A phenylalanine sits on a strand of the target, a DUF3227 domain-containing protein from the DPANN group, where the helix and third strand of a 65-residue minibinder both met it in the starting model. That third strand paired with a target strand, while the binder's first two strands lay against target helices. Every structure and every effect on binding described here was computed, and none was measured in an experiment.

Target sequence: MELKIKIIIEILGSPKEHVEKTINGVMEELEKREIKILKKEVNKPKEVEKFFSTFADVEFECKDWDVLIDICFDFMPSVVEIIEPLELKFEGKKMEELLNDLLAKLHKNSMMMRNLHAENVQMKRELGRENG

Starting binder: GLSYQFLPLYLPSPDGSFTKYPALFKLSDDPTKEEILKAAEEAEEIAKKLGKYFAIIVPKRFNFW

This is the structural model for those sequences.
Amino acid sequence: MELKIKIIIEILGSPKEHVEKTINGVMEELEKREIKILKKEVNKPKEVEKFFSTFADVEFECKDWDVLIDICFDFMPSVVEIIEPLELKFEGKKMEELLNDLLAKLHKNSMMMRNLHAENVQMKRELGRENG
Amino acid sequence: GLSYQFLPLYLPSPDGSFTKYPALFKLSDDPTKEEILKAAEEAEEIAKKLGKYFAIIVPKRFNFW
């Protein structure tokens, strides 16, 4: 099945040059995936308070939902749009497979968040703010 | 309320590539622009401790333009 997808990846950071390099680097990593880029628009950073924001608007084709799901988790686009097909039919077994893949990724992220939370608490203690 | 959410933090590497640093930020389920800007301030402080610049993923389209 051929999927035609549009995503928007948006970043915020500082300084302007780093934001610009980062969005281009993210696009380079996206281009390594099993997709065919149809359109790519990488915007120049715009000042937002003391930070800079930019976004990339990308249309691509991919063959598998698994590829799309991987991209969603790895690149965390702010918008995902399915351009084609306009209508989808799934056998229940295929939908089950996709949901289980999503659950596996969610469980992995949940475990990572718990580990990072413990590290954040320890780091704040070591910075002396918690000691007063 | 607020819960911890994973937002990738992009830091420059010496070889010109980027390191994707996992970072947690306390955000509502539907974050506001103000919440995202506050997360960016927290990310900036993390990056300063590492002597680096920063960028974070924005999890929702905000049209900062």

Each mutant was made from the template, meaning the best design up to that point. Substitutions always refer to the binder.

The first mutant was L24I/Y53L. Binder L24 had rested against target M113, L116 and H117, and binder Y53 against target P15 and H18. Predicted binding was weaker. Both replacements kept those partners, and I24 added a backbone hydrogen bond to target N120, so the local contacts do not explain the decline.

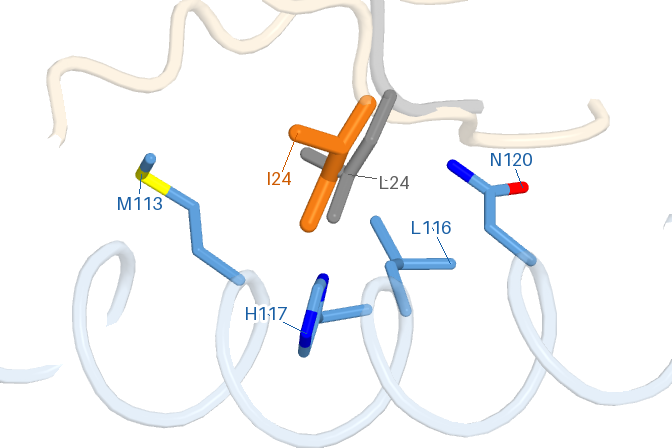
L24I beside target M113, L116, H117 and N120, with the old side chain gray, the new one orange and target residues blue. In every panel, a dashed line is a polar contact in that particular model; a bond that most other predictions lack is treated as absent in the text.

F6T/F18Y/L24V/R61W touched several patches. Binder F6 and L24 had shared target L116, F18 had covered the target helix around T22, and R61 had formed a salt bridge with target E10. This was probably a poorer predicted binder. Y18 gained hydrogen bonds to target G25 and E29, but the smaller T6 and V24 made less contact and W61 lost the salt bridge, which may have outweighed the gain.

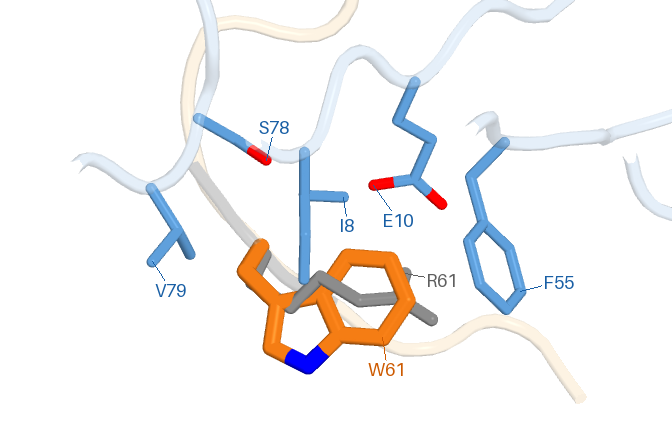
R61W among target I8, E10, F55, S78 and V79.

In A40L/I57K, the binder's helical A40 had nestled against target L12 and F51, and I57, on the third strand, against target M76. The modelled interaction became far weaker. No reliable bound arrangement emerged, leaving no contacts from which to read a cause.

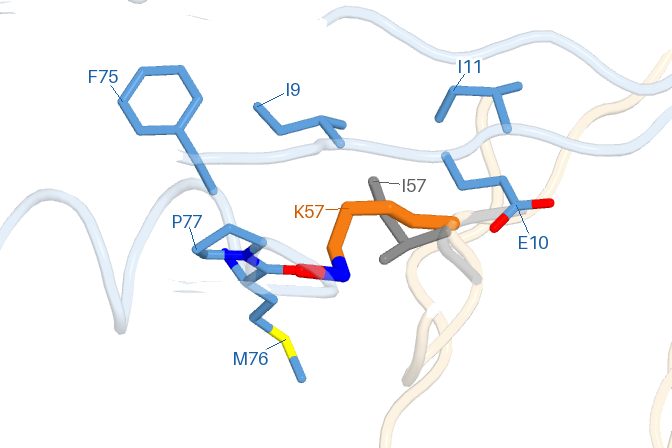
I57K with target I9, E10, I11, F75, M76 and P77.

Y53P/W65Q replaced the loop tyrosine beside target P15 and H18, and the terminal tryptophan lying on target N43, K46 and F55. Predicted binding was essentially unchanged. P53 kept the tyrosine's partners, while Q65 only grazed the target, suggesting that neither aromatic side chain was essential. The template stayed as it was.

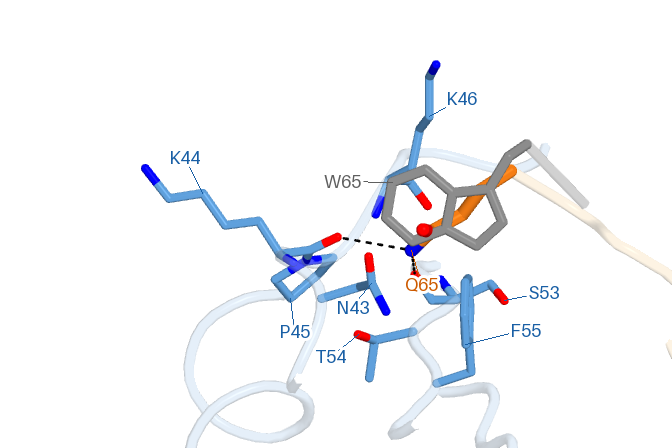
W65Q near target N43, K46 and F55.

Next came F6K/L24F/F54Q/K60T. Binder F6 and L24 had met the target helix carrying L116, F54 had covered target G13, S14 and F51, and K60 had skimmed target E10 and S78. The mutant was a poorer predicted binder. Q54 kept the backbone hydrogen bond to target S14 but lost the ring's packing, K6 made little contact, and binder R61 lost its salt bridge. Reduced hydrophobic contact is a plausible cause, though no single substitution can be blamed.

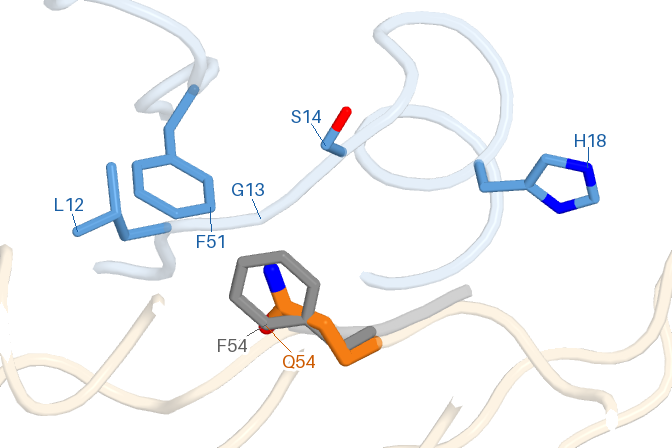
F54Q beside target G13, S14 and F51.

F6L/I56V shortened two hydrophobic side chains: F6, against target M112 and L116, and I56, paired with target L12. The modelled interaction held about level, and the template was retained. L6 settled against target M112 and M113, while V56 preserved both the packing and the backbone hydrogen bond. These positions apparently tolerated somewhat smaller nonpolar residues.

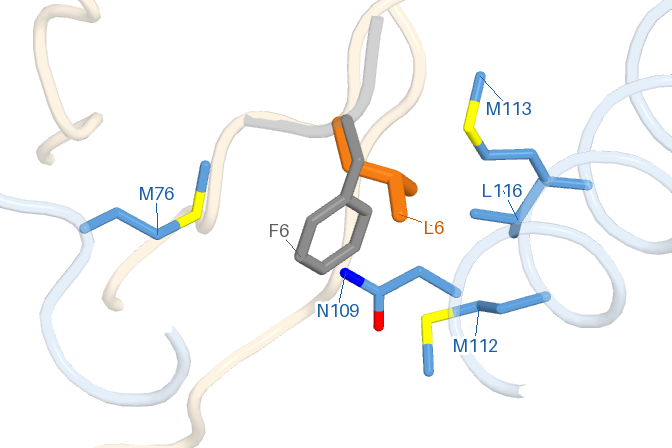
F6L facing target M112, M113 and L116.

A40L/W65R altered the alanine facing target L12 and F51 and the tryptophan on target N43, K46 and F55. Predicted binding weakened. L40 kept the alanine's partners, and R65 only brushed target K46. Since the tryptophan had been dispensable earlier, crowding by leucine or an arginine near the target's lysine seems a likelier cause than loss of the ring.

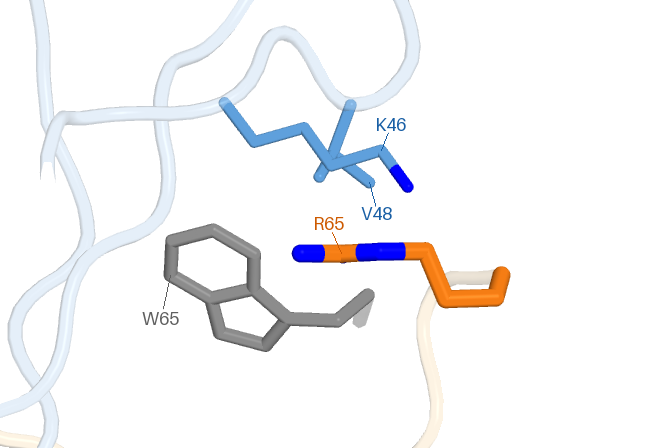
W65R near target K46 and V48, with the old binder laid onto the new pose.

In Q5F/F54Y, binder Q5 had had no lasting target contact, whereas F54 had lain over target G13, S14 and F51. The result was a poorer predicted binder. Y54 retained those contacts, but binder E44 no longer leaned on target F51. The added hydroxyl may have disturbed this corner, although an effect of F5 cannot be excluded.

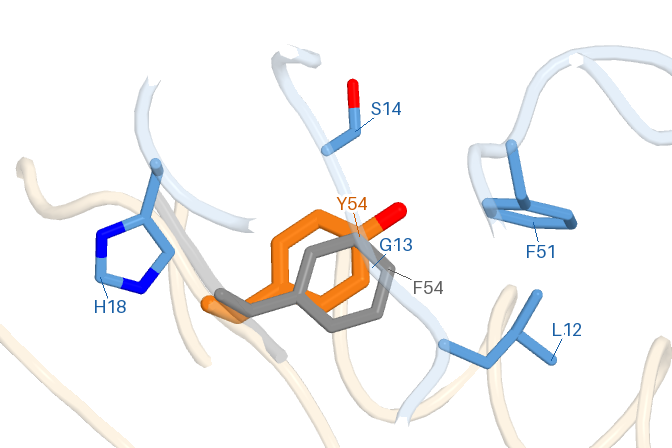
F54Y with target G13, S14 and F51.

F6L/F18D removed the rings that had touched target M112 and L116 and, on another helix, target H18, K21, T22 and G25. Predicted binding stayed about the same, so neither substitution was kept. Both new side chains made only glancing contact. Perhaps the aspartate's charge near target K21 offset the lost packing, but no salt bridge appeared.

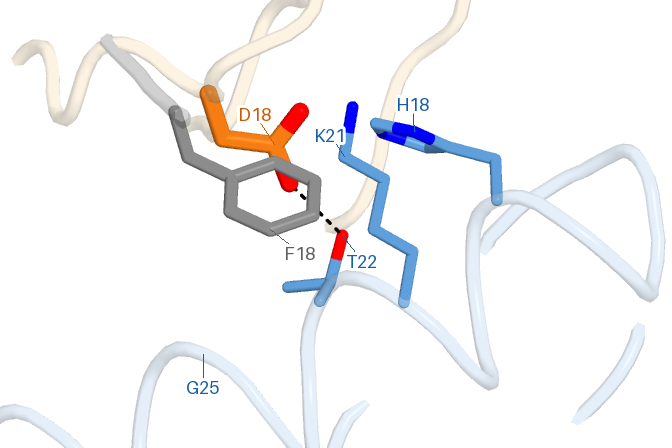
F18D beside target H18, K21, T22 and G25.

P8N/Y10F changed the first strand, where P8 had touched target M76 and Y10 had rested on target T22 and V26. The modelled interaction grew stronger, and this mutant became the template. N8 had no persistent partner, while F10 kept target T22 and a backbone hydrogen bond to target H18. Binder I57 now reached target I9, and binder V58 traded target I11 for L12. Replacing proline restores a backbone NH and may have eased the strand's geometry, but the substitutions were not tested separately.

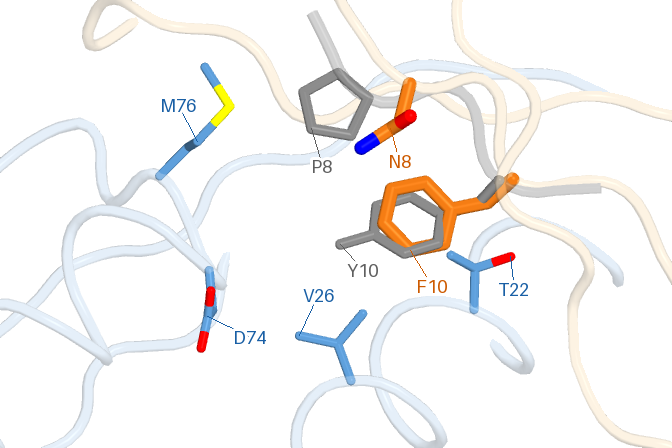
Y10F and P8N with target T22, V26, D74 and M76.

K20R/I57K followed. In the new template, binder K20 had formed a salt bridge with target E29, and I57 had contacted target I9 and M76. Predicted binding was far weaker. Yet R20 kept the bridge and bonded to the backbone of target D74, while K57 hydrogen-bonded to target S78 and the M76 backbone. These contacts offer no clear explanation, a reminder that extra hydrogen bonds need not improve a design.

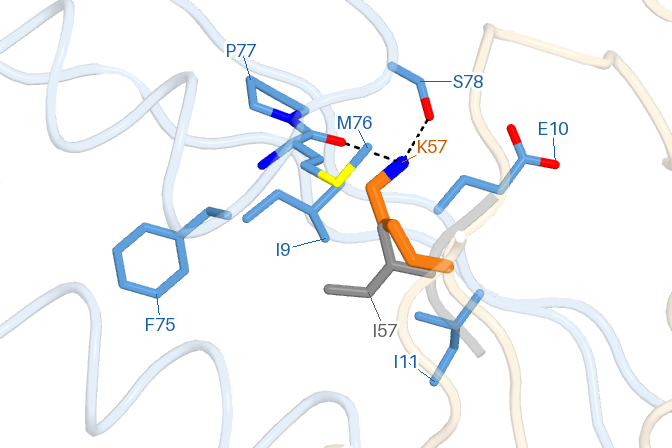
I57K among target I9, M76, P77 and S78.

F18I/I57K again replaced the isoleucine touching target I9 and M76, this time along with the phenylalanine on target H18, K21, T22 and G25. It was a better predicted binder and took over as the template. I18 kept all those helix partners except G25, and K57 bonded as in the previous mutant. Binder N8 and K20 gained hydrogen bonds to the backbone of target D74, and the backbone of binder G16 gained one to target K21. The smaller residue at 18 may have let the first two strands settle differently; the lysine alone evidently did not decide the outcome.

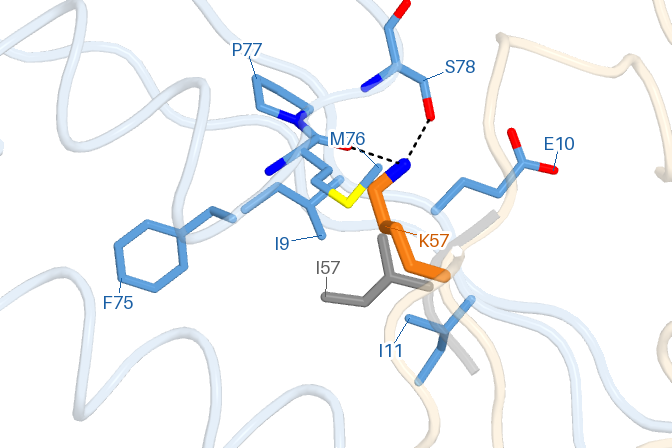
I57K beside target I9, M76, P77 and S78.

In Y4L/F10Y/S13N/K57T, binder Y4 had contacted target H117 and K124, F10 had sat on target T22 and V26, and S13 had lacked a regular partner. Binder K57 had reached target I9, M76, P77 and S78. Predicted binding strengthened, and all four substitutions were carried forward. L4 met target M113, Y10 kept the same partners, N13 remained free, and T57 held only target M76. A compact, strand-favoring threonine may be cheaper to bury than lysine, although its contribution was not isolated.

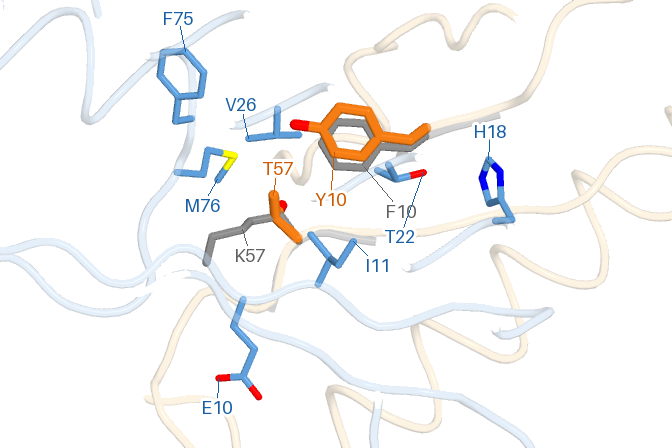
K57T and F10Y with target H18, T22, V26 and M76.

P12L/W65N exchanged the proline against target H18 and the tryptophan, which in this template lay on target E10. The modelled interaction got weaker. The leucine still touched target H18, while N65 had no stable contact. Given the earlier tolerance of glutamine at 65, losing proline's backbone constraint may have mattered more.

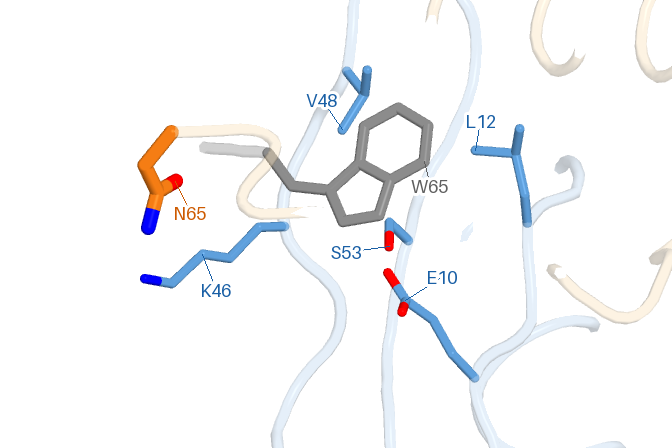
W65N near target E10, K46 and V48.

F54E/W65H replaced the ring over target G13, S14 and F51 together with the tryptophan on target E10. This was a much poorer predicted binder. H65 found target K46, but E54 kept only its backbone hydrogen bond to target S14. A carboxylate is costly to remove from water and probably made a poor stand-in for a flat, nonpolar ring.

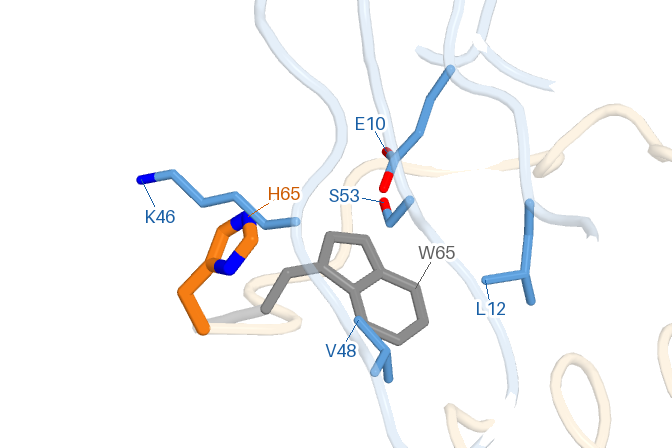
W65H near target E10, K46 and V48.

Before F6I/N13D/Y53E/W65Q, binder F6 had touched target N109, M112, M113 and L116, and N13 had had no consistent partner. Binder Y53 had met target P15 and H18, and W65 target E10. Predicted binding hardly moved, and the template stood. I6 stayed on the hydrophobic patch, D13 remained free, E53 kept the tyrosine's partners and Q65 grazed target K46. Positions 13, 53 and 65 seemed able to accommodate polar residues.

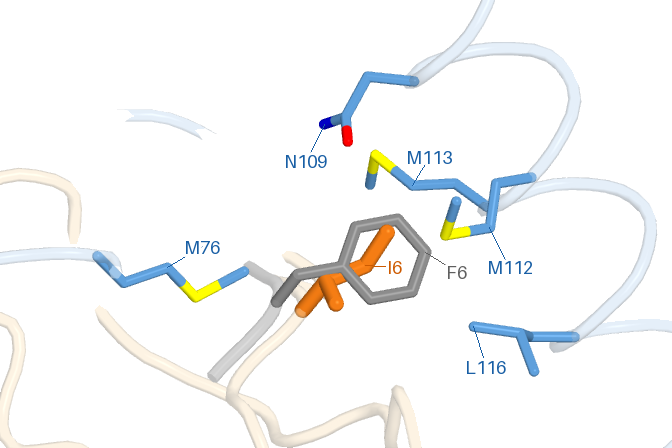
F6I facing target M76, M112, M113 and L116.

F6W/G16Y enlarged that same phenylalanine and the glycine whose backbone bonded to target K21. The modelled interaction weakened. Y16 preserved the bond, but W6 contacted target M76 and N109, giving up M112, M113 and L116. Tryptophan may have been too bulky for the patch, or position 16 may have needed glycine's flexibility.

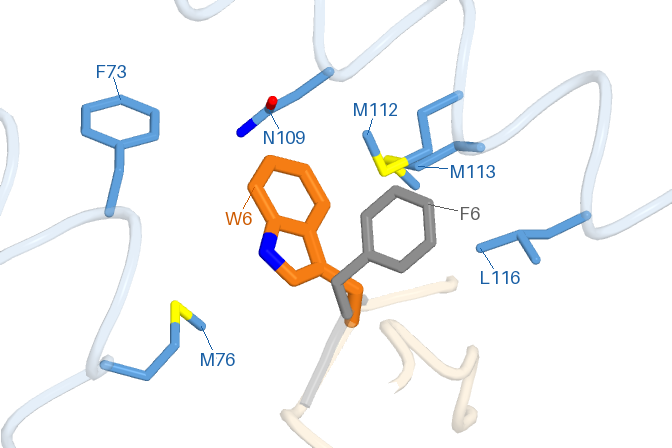
F6W with target M76, N109, M112, M113 and L116.

Y53V/V58F changed the tyrosine beside target P15 and H18, and the valine that touched target E10 and I11 while pairing with the E10 backbone. Predicted binding became much weaker. V53 kept its partners, but F58 lost the backbone hydrogen bond and target I11, and binder T57 parted from target M76. The large ring probably pried open the end of the strand pairing.

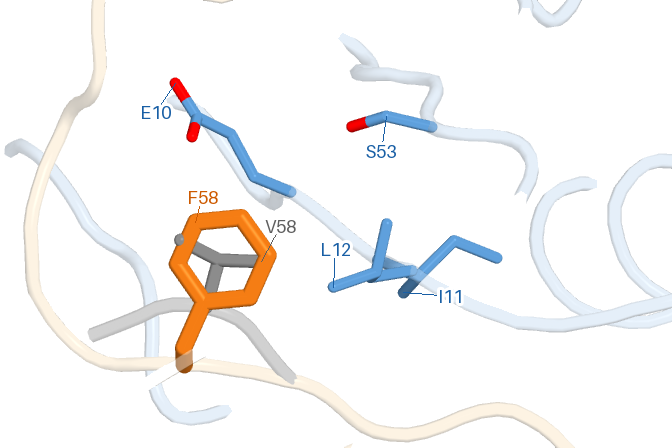
V58F beside target E10, I11, L12 and S53.

A40L/V58A enlarged the alanine against target L12 and F51 and shrank the valine on target E10 and I11. It was a far poorer predicted binder. L40 kept its neighbors, and A58 kept the backbone bond but exchanged target I11 for L12. Binder I56 and T57 lost their packing against target L12 and M76, respectively. Extra bulk in the helix and too little at 58 may together have loosened the third strand.

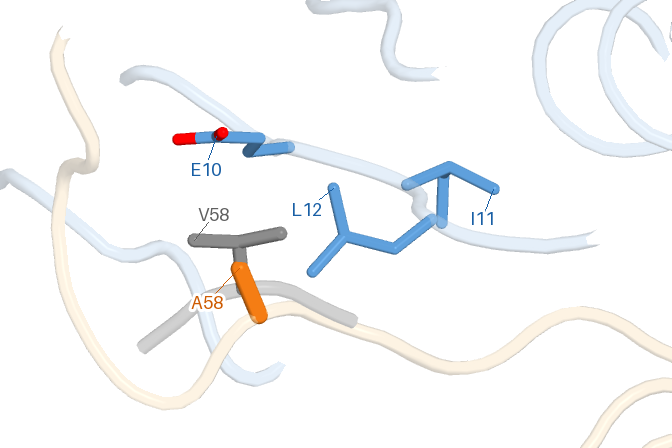
V58A beside target E10, I11 and L12.

The best design overall was the template produced by Y4L/F10Y/S13N/K57T. With position 10 back to tyrosine, it differed from the start by Y4L/P8N/S13N/F18I/I57T. Its interface was modelled with confidence, and its predicted binding was far stronger than the starting binder's.

Final binder: GLSLQFLNLYLPNPDGSITKYPALFKLSDDPTKEEILKAAEEAEEIAKKLGKYFAITVPKRFNFW

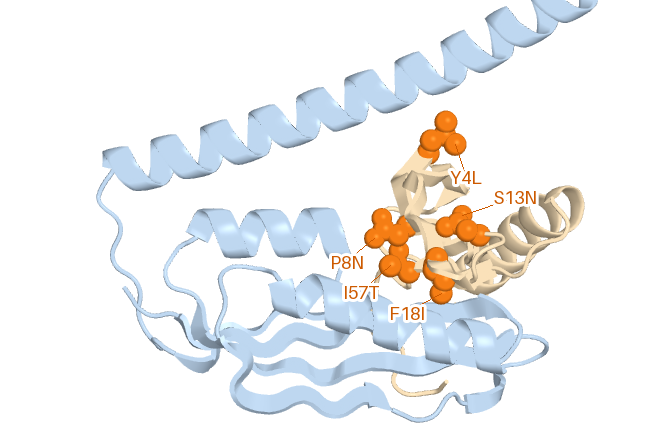
The final complex, with the target pale blue, the binder pale orange and side chains that differ from the start as orange spheres.

Against this target, the predictions favor a binder whose positions 54, 56 and 58 pair through their backbones with target S14, L12 and E10. They favor phenylalanine at 54 against target F51, isoleucine or valine at 56, and valine at 58, with a small alanine at 40 alongside. The best design also kept salt bridges from binder E44 to target K50 and from binder R61 to target E10.

Facing the target helices, the models favor moderately sized hydrophobic residues at binder positions 4, 6, 18 and 24 and an aromatic ring at 10. Binder N8 and K20 supplied hydrogen bonds to the target D74 backbone, and T57 sat against target M76. Positions 53 and 65 appeared more forgiving.

Because substitutions always came in groups, the cautions are inferences. The predictions argue against polar replacements at 54, a much larger or smaller residue at 58, leucine at 40, and polar or oversized side chains at 6. Lysine at 57 fared very differently with different companions, so it is best judged within the whole design.